Scientist: The target is ribosomal RNA large subunit methyltransferase H from a Clostridiales bacterium: MSINIVCVGNLKEKFWKDAINEYSKRISAFAKISIFEVKESIYGMSDQEILKAKKEEALRLEKFKSQFNVALEIKGEEFTSEEFADKINSLMTRGTSSVSFFVGGSFGLDKVFSDSLNLKLSFSNFTFPHQLMRVILIEQIYRAFTIINGKTYHK

The starting nanobody, numbered sequentially along its chain, is: EVQLVESGGGLVQPGGSLRLSCAASGFTDGPPIMAWFRQAPGKEREFVAESLSEYLNIYGASVVGRFTMSRDDSKNTVYLQMNSLRAEDTAVYYCAALSSSSETSEFDYWGQGTLVTVSS

Backbone model:
Amino acid sequence: MSINIVCVGNLKEKFWKDAINEYSKRISAFAKISIFEVKESIYGMSDQEILKAKKEEALRLEKFKSQFNVALEIKGEEFTSEEFADKINSLMTRGTSSVSFFVGGSFGLDKVFSDSLNLKLSFSNFTFPHQLMRVILIEQIYRAFTIINGKTYHK
Amino acid sequence: EVQLVESGGGLVQPGGSLRLSCAASGFTDGPPIMAWFRQAPGKEREFVAESLSEYLNIYGASVVGRFTMSRDDSKNTVYLQMNSLRAEDTAVYYCAALSSSSETSEFDYWGQGTLVTVSS
């Protein structure tokens, strides 16, 4: 199974890169993971400027859609780690060979874009920095594989 | 002293291939994070690819499916395999490095660049 993590913007701190690298190493035993970055659009803080930025970012994200596409959003569906693992396992057993996870920039994903995807996933009603969201996502993907394969990581 | 030495640039026809190399030396803190950037005439520098380790590469949207980054840690060398080249890939390609001891994500070291020209 190939897992794509598609992100708006780059990682601003080395400790984010270090964390993502560590979980990528652990996941490599179970799946192929790839990370893609698209350019963030930066205008101003008006509603119109934010919408313009999000729409431009969404256009850059479109080419990364794969067989099953997941939006990370606060208003998405919340899963336990076990439910997330069951979802990943179900996709694999049904013959899904590629999954794409989409992480928006500072203002989140464009609504039209996220509505076009197969699943909207939420980790919490908390607001997180989008770079921390990448780390949480990759850690939860690793945790899902440990549950699926019966490893002693998830308690 | 840290040095980054790029090679492999040249003239190629559309649809062709080139392989760029970047040899890194002088790092004492362990293997650096290595990256490729490019700058076309009159344009801002564009991210192409980054190798965080042997386990993870990150790619810019414009090169997905056509460019592949790889590394040889025994030689502290990274490669950029460029396939299906197009006119818009014409640029000076720069190797960049981020020391393993760095606390920022801004690349500390840059090579001189190698010119890639895609023209019929």

Colleague: All structures and binding effects here are computed predictions, not experimental findings.

Scientist: The first trial is Leu52Tyr/Ser53Val, in the binder's CDR2. Leu52 rests against target Lys17 and Asn21, and Ser53 hydrogen-bonds to that same Asn21. What happens?

Colleague: The pair is predicted to be harmful, and there is no reliable pose to inspect. Valine cannot make serine's side-chain hydrogen bond, which may matter, but the two effects aren't separated. The starting design remains the template.

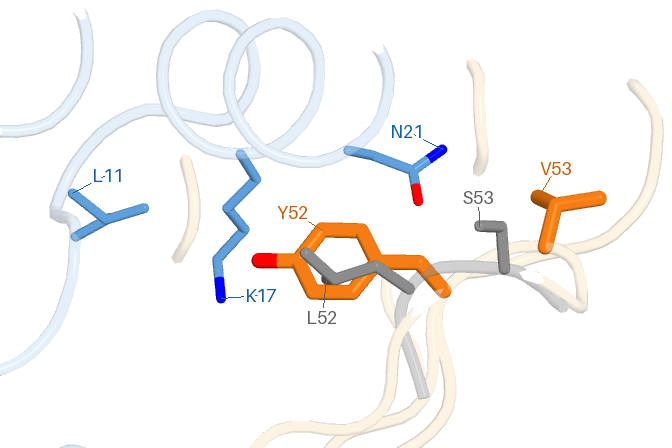
Leu52Tyr/Ser53Val near target Leu11, Lys17 and Asn21, with old side chains gray, new ones orange and target residues blue. Only one of the repeated predictions is pictured each time, with dashes for its possible hydrogen bonds; some don't hold up in repeat predictions, and the text doesn't count them.

Scientist: What about Glu50Gln/Tyr55Leu, also in CDR2? Glu50 forms a salt bridge with target Lys17, and Tyr55 lies against target Lys25.

Colleague: The modelled interface deteriorates, leaving the binder's placement uncertain. Glutamine gives up the charge and leucine the broad ring, and either loss could be responsible.

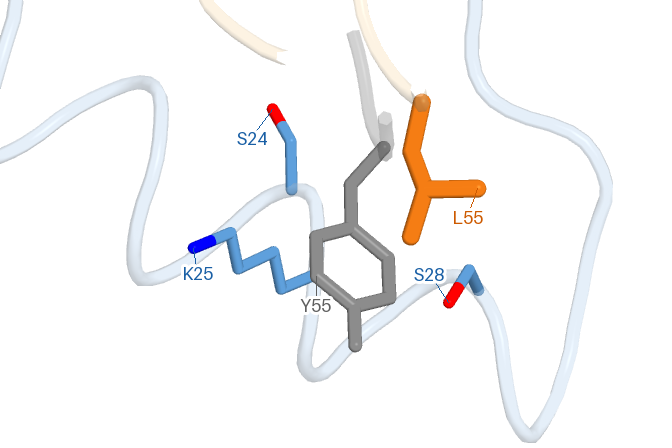
Tyr55Leu beside target Ser24, Lys25 and Ser28.

Scientist: In CDR3, Ser99 grazes target Lys14, while Ser100 hydrogen-bonds to it through the backbone. How does Ser99Pro/Ser100Ala fare?

Colleague: It is predicted to be harmless, with no real gain, so the template stays. Pro99 still grazes that lysine and Ala100 keeps the bond. A backbone bond needs no side-chain hydroxyl, which probably explains the tolerance.

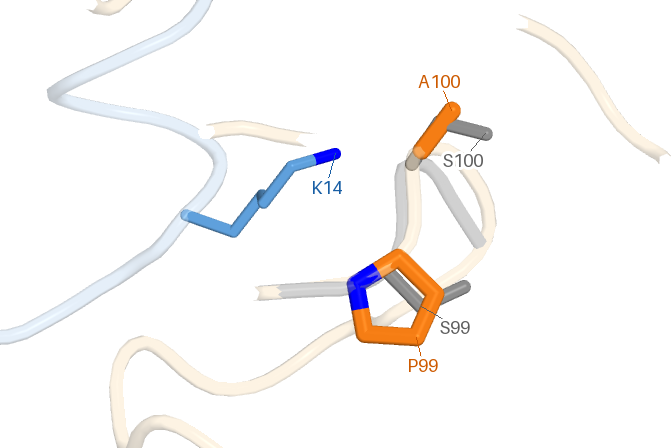
Ser99Pro/Ser100Ala near target Lys14.

Scientist: Next is Ile33Met/Tyr55Pro/Glu103Leu. The binder's Ile33, in CDR1, contacts target Lys14 and Lys17. Tyr55 meets target Lys25, and Glu103 in CDR3 brushes target Glu13 and Lys14.

Colleague: That is predicted to be very harmful, and no dependable pose emerges. Proline removes the aromatic ring and constrains the backbone, so it is a plausible suspect, though all three loops change at once.

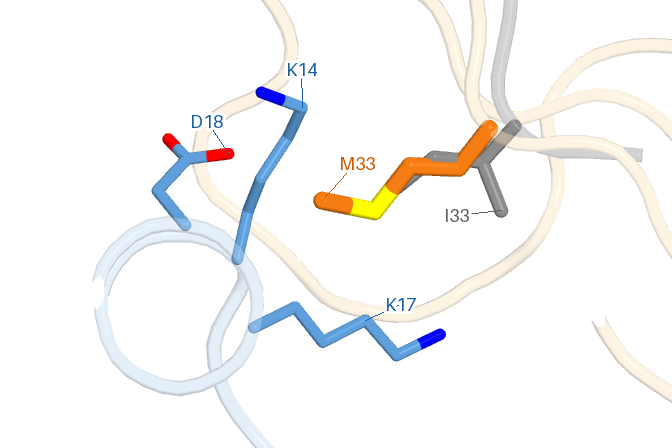
Ile33Met near target Lys14, Lys17 and Asp18.

Scientist: And Leu52His/Ser53Leu/Tyr59Arg? Leu52 and Ser53 face the target helix bearing Lys17 and Asn21. Tyr59, also in CDR2, pairs its backbone with target Ile35 and Glu37 on a strand and leans on Phe36.

Colleague: The modelled interface deteriorates sharply, and the new contacts can't be trusted. Losing the serine hydroxyl or putting a charge beside the target's hydrophobic Phe36 might each contribute.

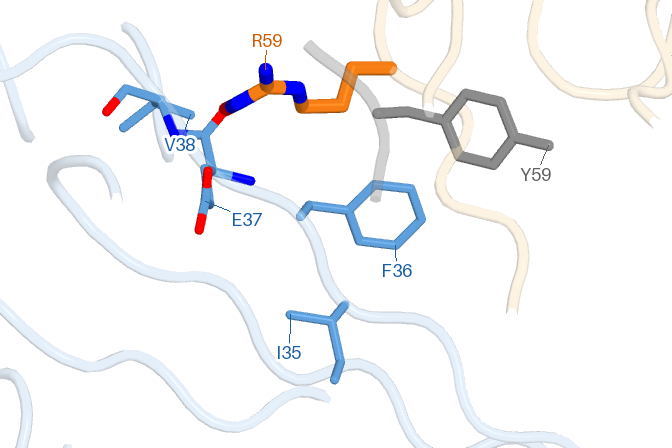
Tyr59Arg beside target Ile35, Phe36, Glu37 and Val38.

Scientist: Take Ser53Pro/Ile58Val/Ser99Thr. Ser53 bonds to target Asn21, Ile58 in CDR2 sits against target Ile35 and Glu37, and Ser99 only skims target Lys14.

Colleague: Together they are predicted to be harmful, with no settled binding geometry. Every set that removes the Ser53 hydroxyl has fared poorly, which suggests it is useful, though it never changes alone.

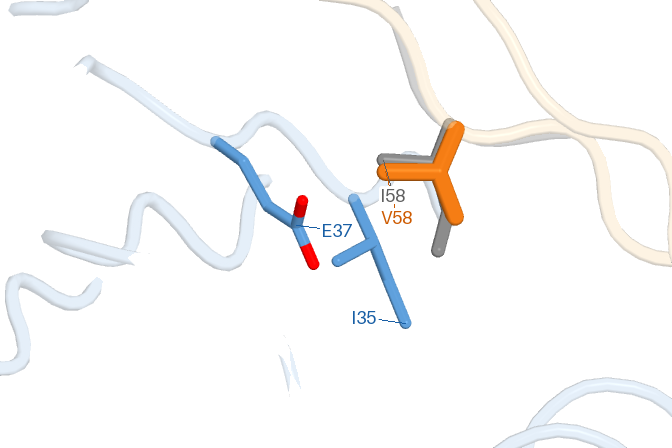
Ile58Val beside target Ile35 and Glu37.

Scientist: What does Ile58Asp do by itself, at that contact with target Ile35 and Glu37?

Colleague: It is predicted to be severely harmful. Without a credible pose I can only infer why: a carboxylate would be repelled by the target's Glu37 and poorly solvated against its Ile35.

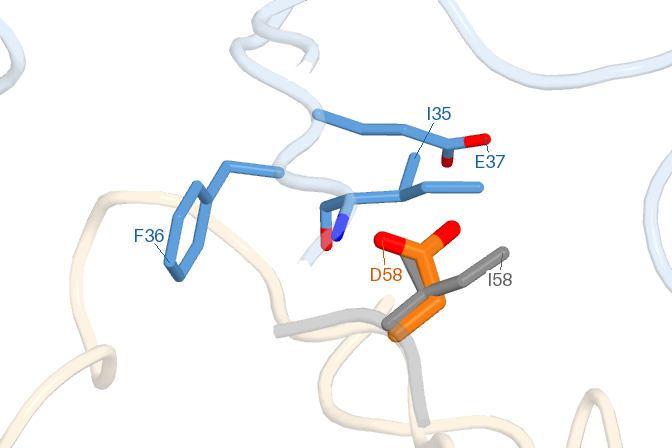
Ile58Asp near target Ile35, Phe36 and Glu37.

Scientist: How about Asn57Asp/Ser100Arg? Asn57 in CDR2 makes slight contact with target Ile35, and Ser100 has its backbone bond to target Lys14.

Colleague: Here the modelled interface deteriorates and the docking becomes unclear. Arginine could bring positive charge close to that lysine, while aspartate adds negative charge near the strand carrying target Glu37. Neither is singled out.

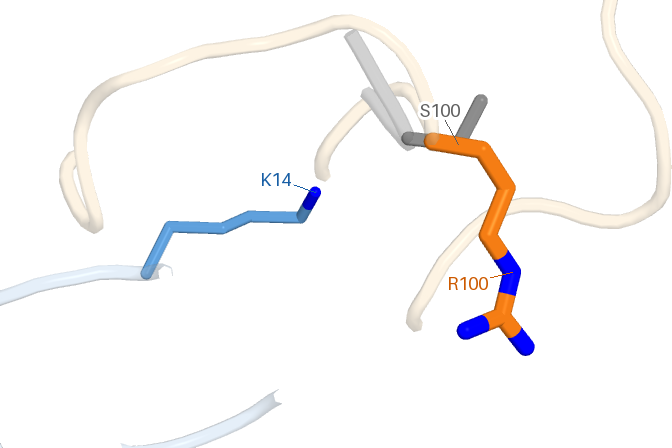
Ser100Arg near target Lys14.

Scientist: Suppose it's Tyr55Thr/Ser100Trp, changing the ring on target Lys25 and the serine bonded to target Lys14.

Colleague: The prediction is that this is harmful, with no trustworthy pose. Threonine offers less surface than tyrosine, and tryptophan may crowd a site where little alanine fits.

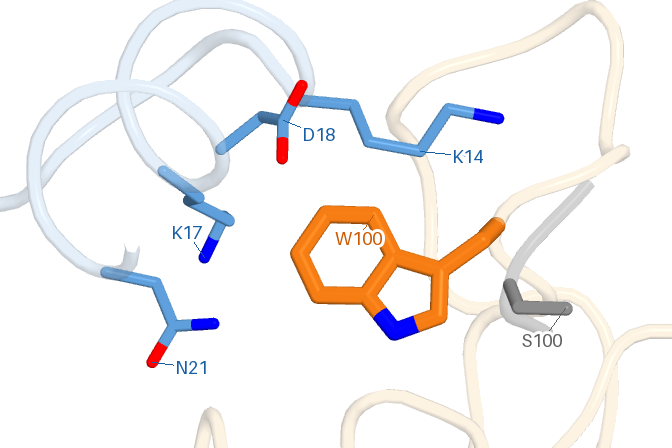
Ser100Trp near target Lys14, Lys17, Asp18 and Asn21.

Scientist: Thr104 in CDR3 hardly reaches target Lys14. What comes of Thr104Ile?

Colleague: The modelled interface deteriorates, and the binder can't be placed with confidence. So faint a contact doesn't explain that. Perhaps the threonine helps shape the loop.

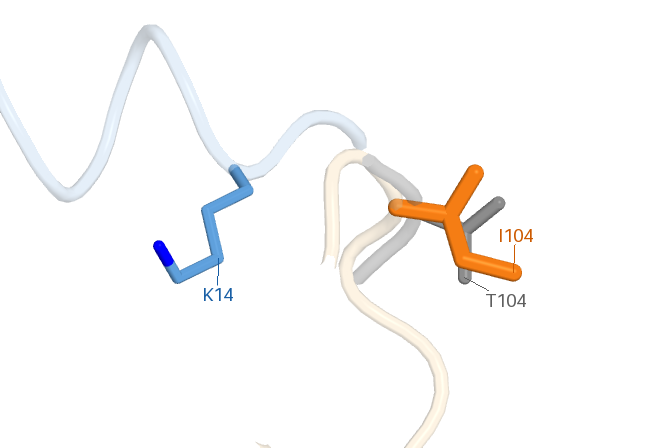
Thr104Ile near target Lys14.

Scientist: Then Ile58Met/Tyr59Phe? Both residues line the target strand, Ile58 against Ile35 and Glu37, and Tyr59 against Phe36 with backbone bonds on either side.

Colleague: Conservative as they look, they are predicted to be harmful together. Phenylalanine could in principle keep those backbone bonds, but the pose is too uncertain to reveal the cause.

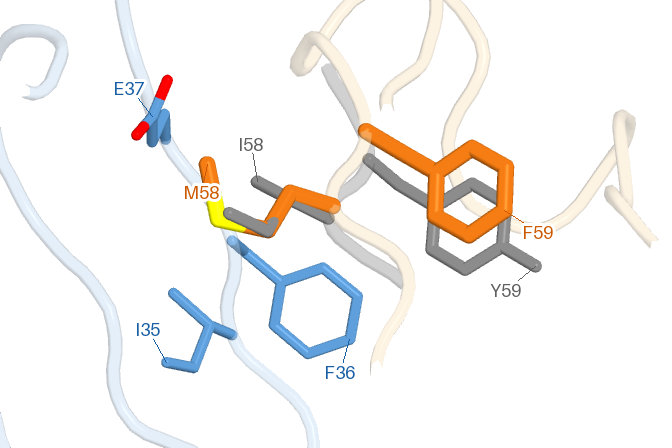
Ile58Met/Tyr59Phe along target Ile35, Phe36 and Glu37.

Scientist: Consider Leu52Phe/Ser100Tyr/Ser102Asn. Leu52 contacts target Lys17 and Asn21, Ser100 bonds to target Lys14, and Ser102 in CDR3 just brushes that lysine.

Colleague: This set is also predicted to be harmful and yields no firm pose. Bulk at binder position 100 is a recurring suspect, but always alongside other mutations. The template is still the starting design.

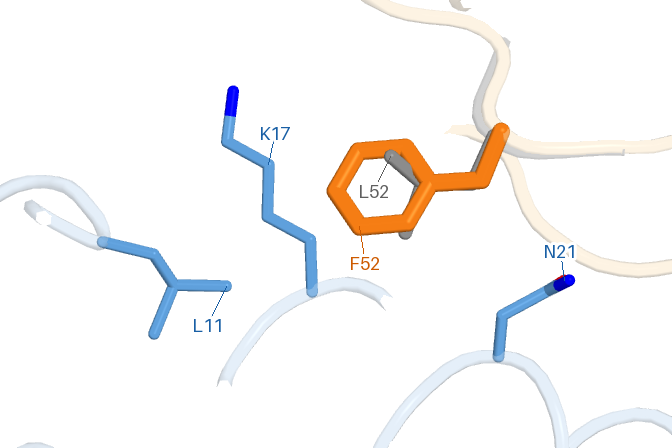
Leu52Phe near target Leu11, Lys17 and Asn21.

Scientist: What of Leu56Met/Glu103Arg? Leu56 in CDR2 nestles against target Ser24 and Ile35, and Glu103 lightly touches target Glu13 and Lys14.

Colleague: The modelled interface improves, and this becomes the template. Met56 keeps leucine's partners and also reaches the target's Ile33, while Arg103 stays peripheral. Leu52 gains target Ile20, although Tyr59 loses its backbone bond to target Ile35. Flexible methionine may fit better between helix and strand, but the charge reversal could also contribute.

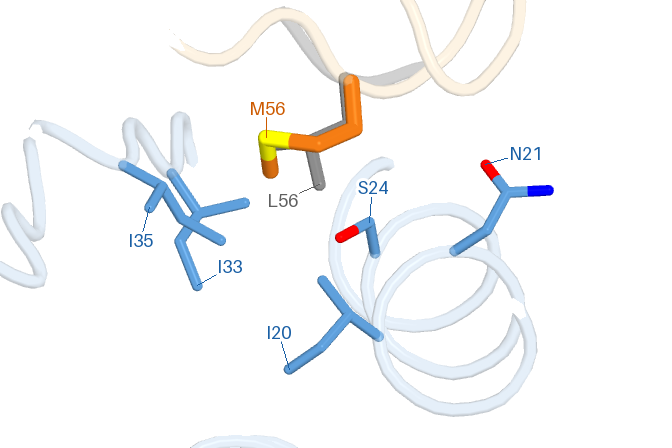
Leu56Met among target Ile20, Asn21, Ser24, Ile33 and Ile35.

Scientist: On that template, Leu52 touches target Lys17, Ile20 and Asn21. What does Leu52Tyr do alone?

Colleague: It is predicted to be helpful and is carried forward. Tyr52 lies against target Lys17, Asp18 and Asn21 and hydrogen-bonds to Asp18. Met56 trades target Ser24 for Lys17 and Ile20, Tyr55 gains target Ser28, and the binder's Ile33 and Glu50 lose packing against Lys17. A ring with a polar tip seems to suit this charged helix face. The first trial's result may therefore reflect Ser53Val or the different template.

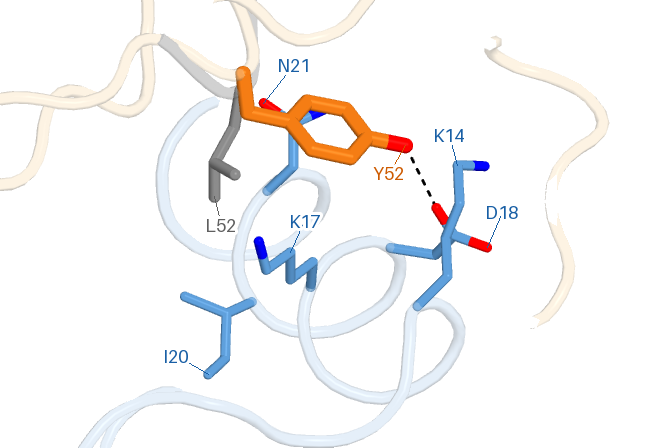
Leu52Tyr near target Lys14, Lys17, Asp18, Ile20 and Asn21.

Scientist: Now Asn57Tyr, where the asparagine only grazes target Ile35?

Colleague: That is predicted to be harmful, so it isn't kept. Tyr57 likewise makes only glancing contact. Tyr52 gains target Lys14 and Met56 gains target Ile35, but Tyr55 loses target Ser28, and Ser105 in CDR3 loses packing with target Lys12 and Glu13. The ring seems to disturb the fit without finding a partner.

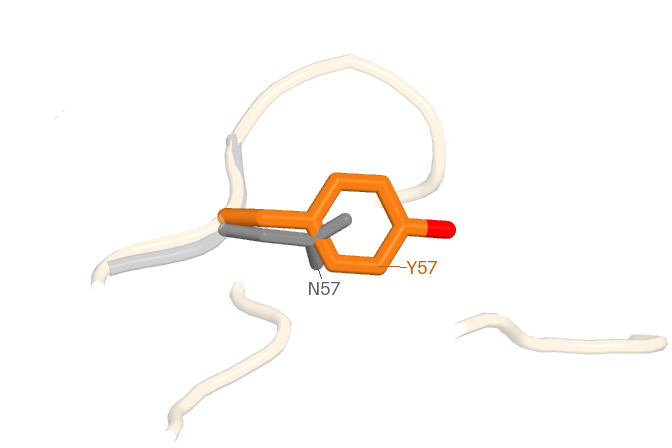
Asn57Tyr, with no target residue close enough to be drawn.

Scientist: And Tyr55Phe/Asn57Tyr/Ile58Ser? In the template, Tyr55 covers target Ser24, Lys25 and Ser28, Asn57 skims target Ile35, and Ile58 rests on target Ile35, Phe36 and Glu37.

Colleague: The modelled interface improves, making this the new template, and the pose shifts. Phe55 keeps the helix contacts, reaches the target's Ile33 and bonds backbone to backbone with its Ile35. Tyr57 now pairs with the backbone of target Ile35 and Glu37 and leans on Phe36, while Ser58 hydrogen-bonds to Glu37.

Tyr52 adds a hydrogen bond to target Lys14 but loses packing on Asp18, Met56 gains target Ile35, and framework Ala61 meets target Lys39. The Glu50 salt bridge goes, as does the contact between binder Ile33 and target Lys14. Longer pairing along the strand probably outweighs those losses. Since Asn57Tyr alone is predicted to be harmful, its new role appears to depend on one or both accompanying mutations.

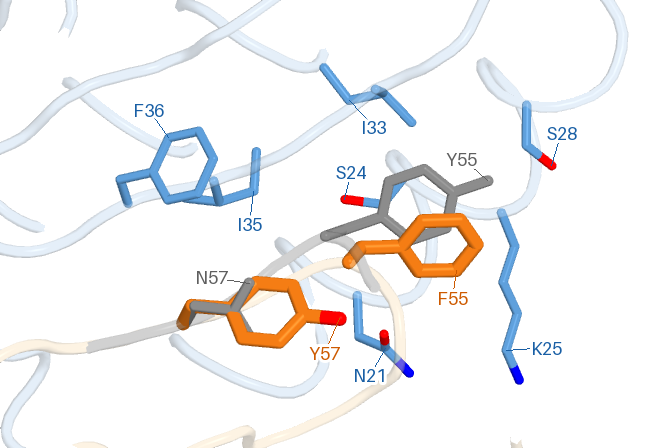
Tyr55Phe/Asn57Tyr, with the old binder laid onto the new pose, near target Ser24, Lys25, Ser28, Ile33, Ile35 and Phe36.

Scientist: Which design comes out best overall?

Colleague: That one, carrying Leu52Tyr/Tyr55Phe/Leu56Met/Asn57Tyr/Ile58Ser/Glu103Arg. Its modelled interface is greatly improved over the start and is confidently predicted. The sequence is: EVQLVESGGGLVQPGGSLRLSCAASGFTDGPPIMAWFRQAPGKEREFVAESYSEFMYSYGASVVGRFTMSRDDSKNTVYLQMNSLRAEDTAVYYCAALSSSSRTSEFDYWGQGTLVTVSS

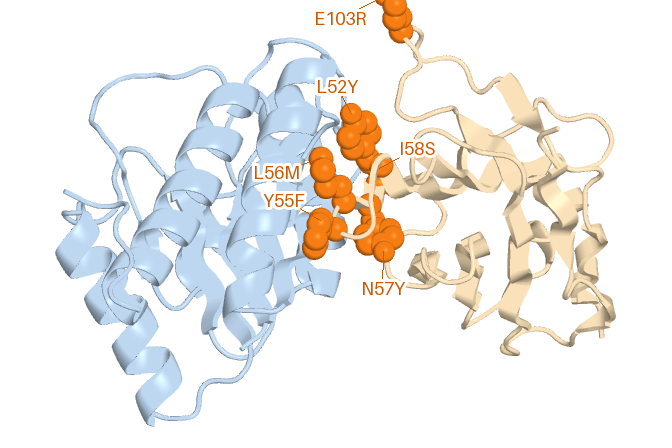
The whole final complex, with the target pale blue, the binder pale orange and side chains that differ from the start as orange spheres.

Scientist: So what does this target want from a binder?

Colleague: The predictions favor a CDR2 that spans a target helix and the neighbouring strand. On the helix side, they favor tyrosine at binder position 52, bonding to target Lys14 and Asp18, and a small polar Ser53 for target Asn21. Position 55 seems to suit an aromatic ring over target Ser24, Lys25 and Ser28, and position 56 a flexible hydrophobic side chain reaching target Ile20 and Ile35.

Along the strand, they favor backbone pairing from binder positions 55, 57 and 59 to target Ile35 and Glu37, with Tyr57 and Tyr59 against target Phe36 and a neutral Ser58 bonding to Glu37. Binder Tyr59 and framework Val64 also cover target Phe64. The mutations at 55, 57 and 58 are supported only as a set.

The clearest thing to avoid is aspartate at binder position 58, followed by isoleucine at 104 and tyrosine at 57 without its companion mutations. More tentatively, since the evidence comes from combined mutations, the predictions favor keeping the Ser53 hydroxyl, the ring at 55 and a small residue at 100.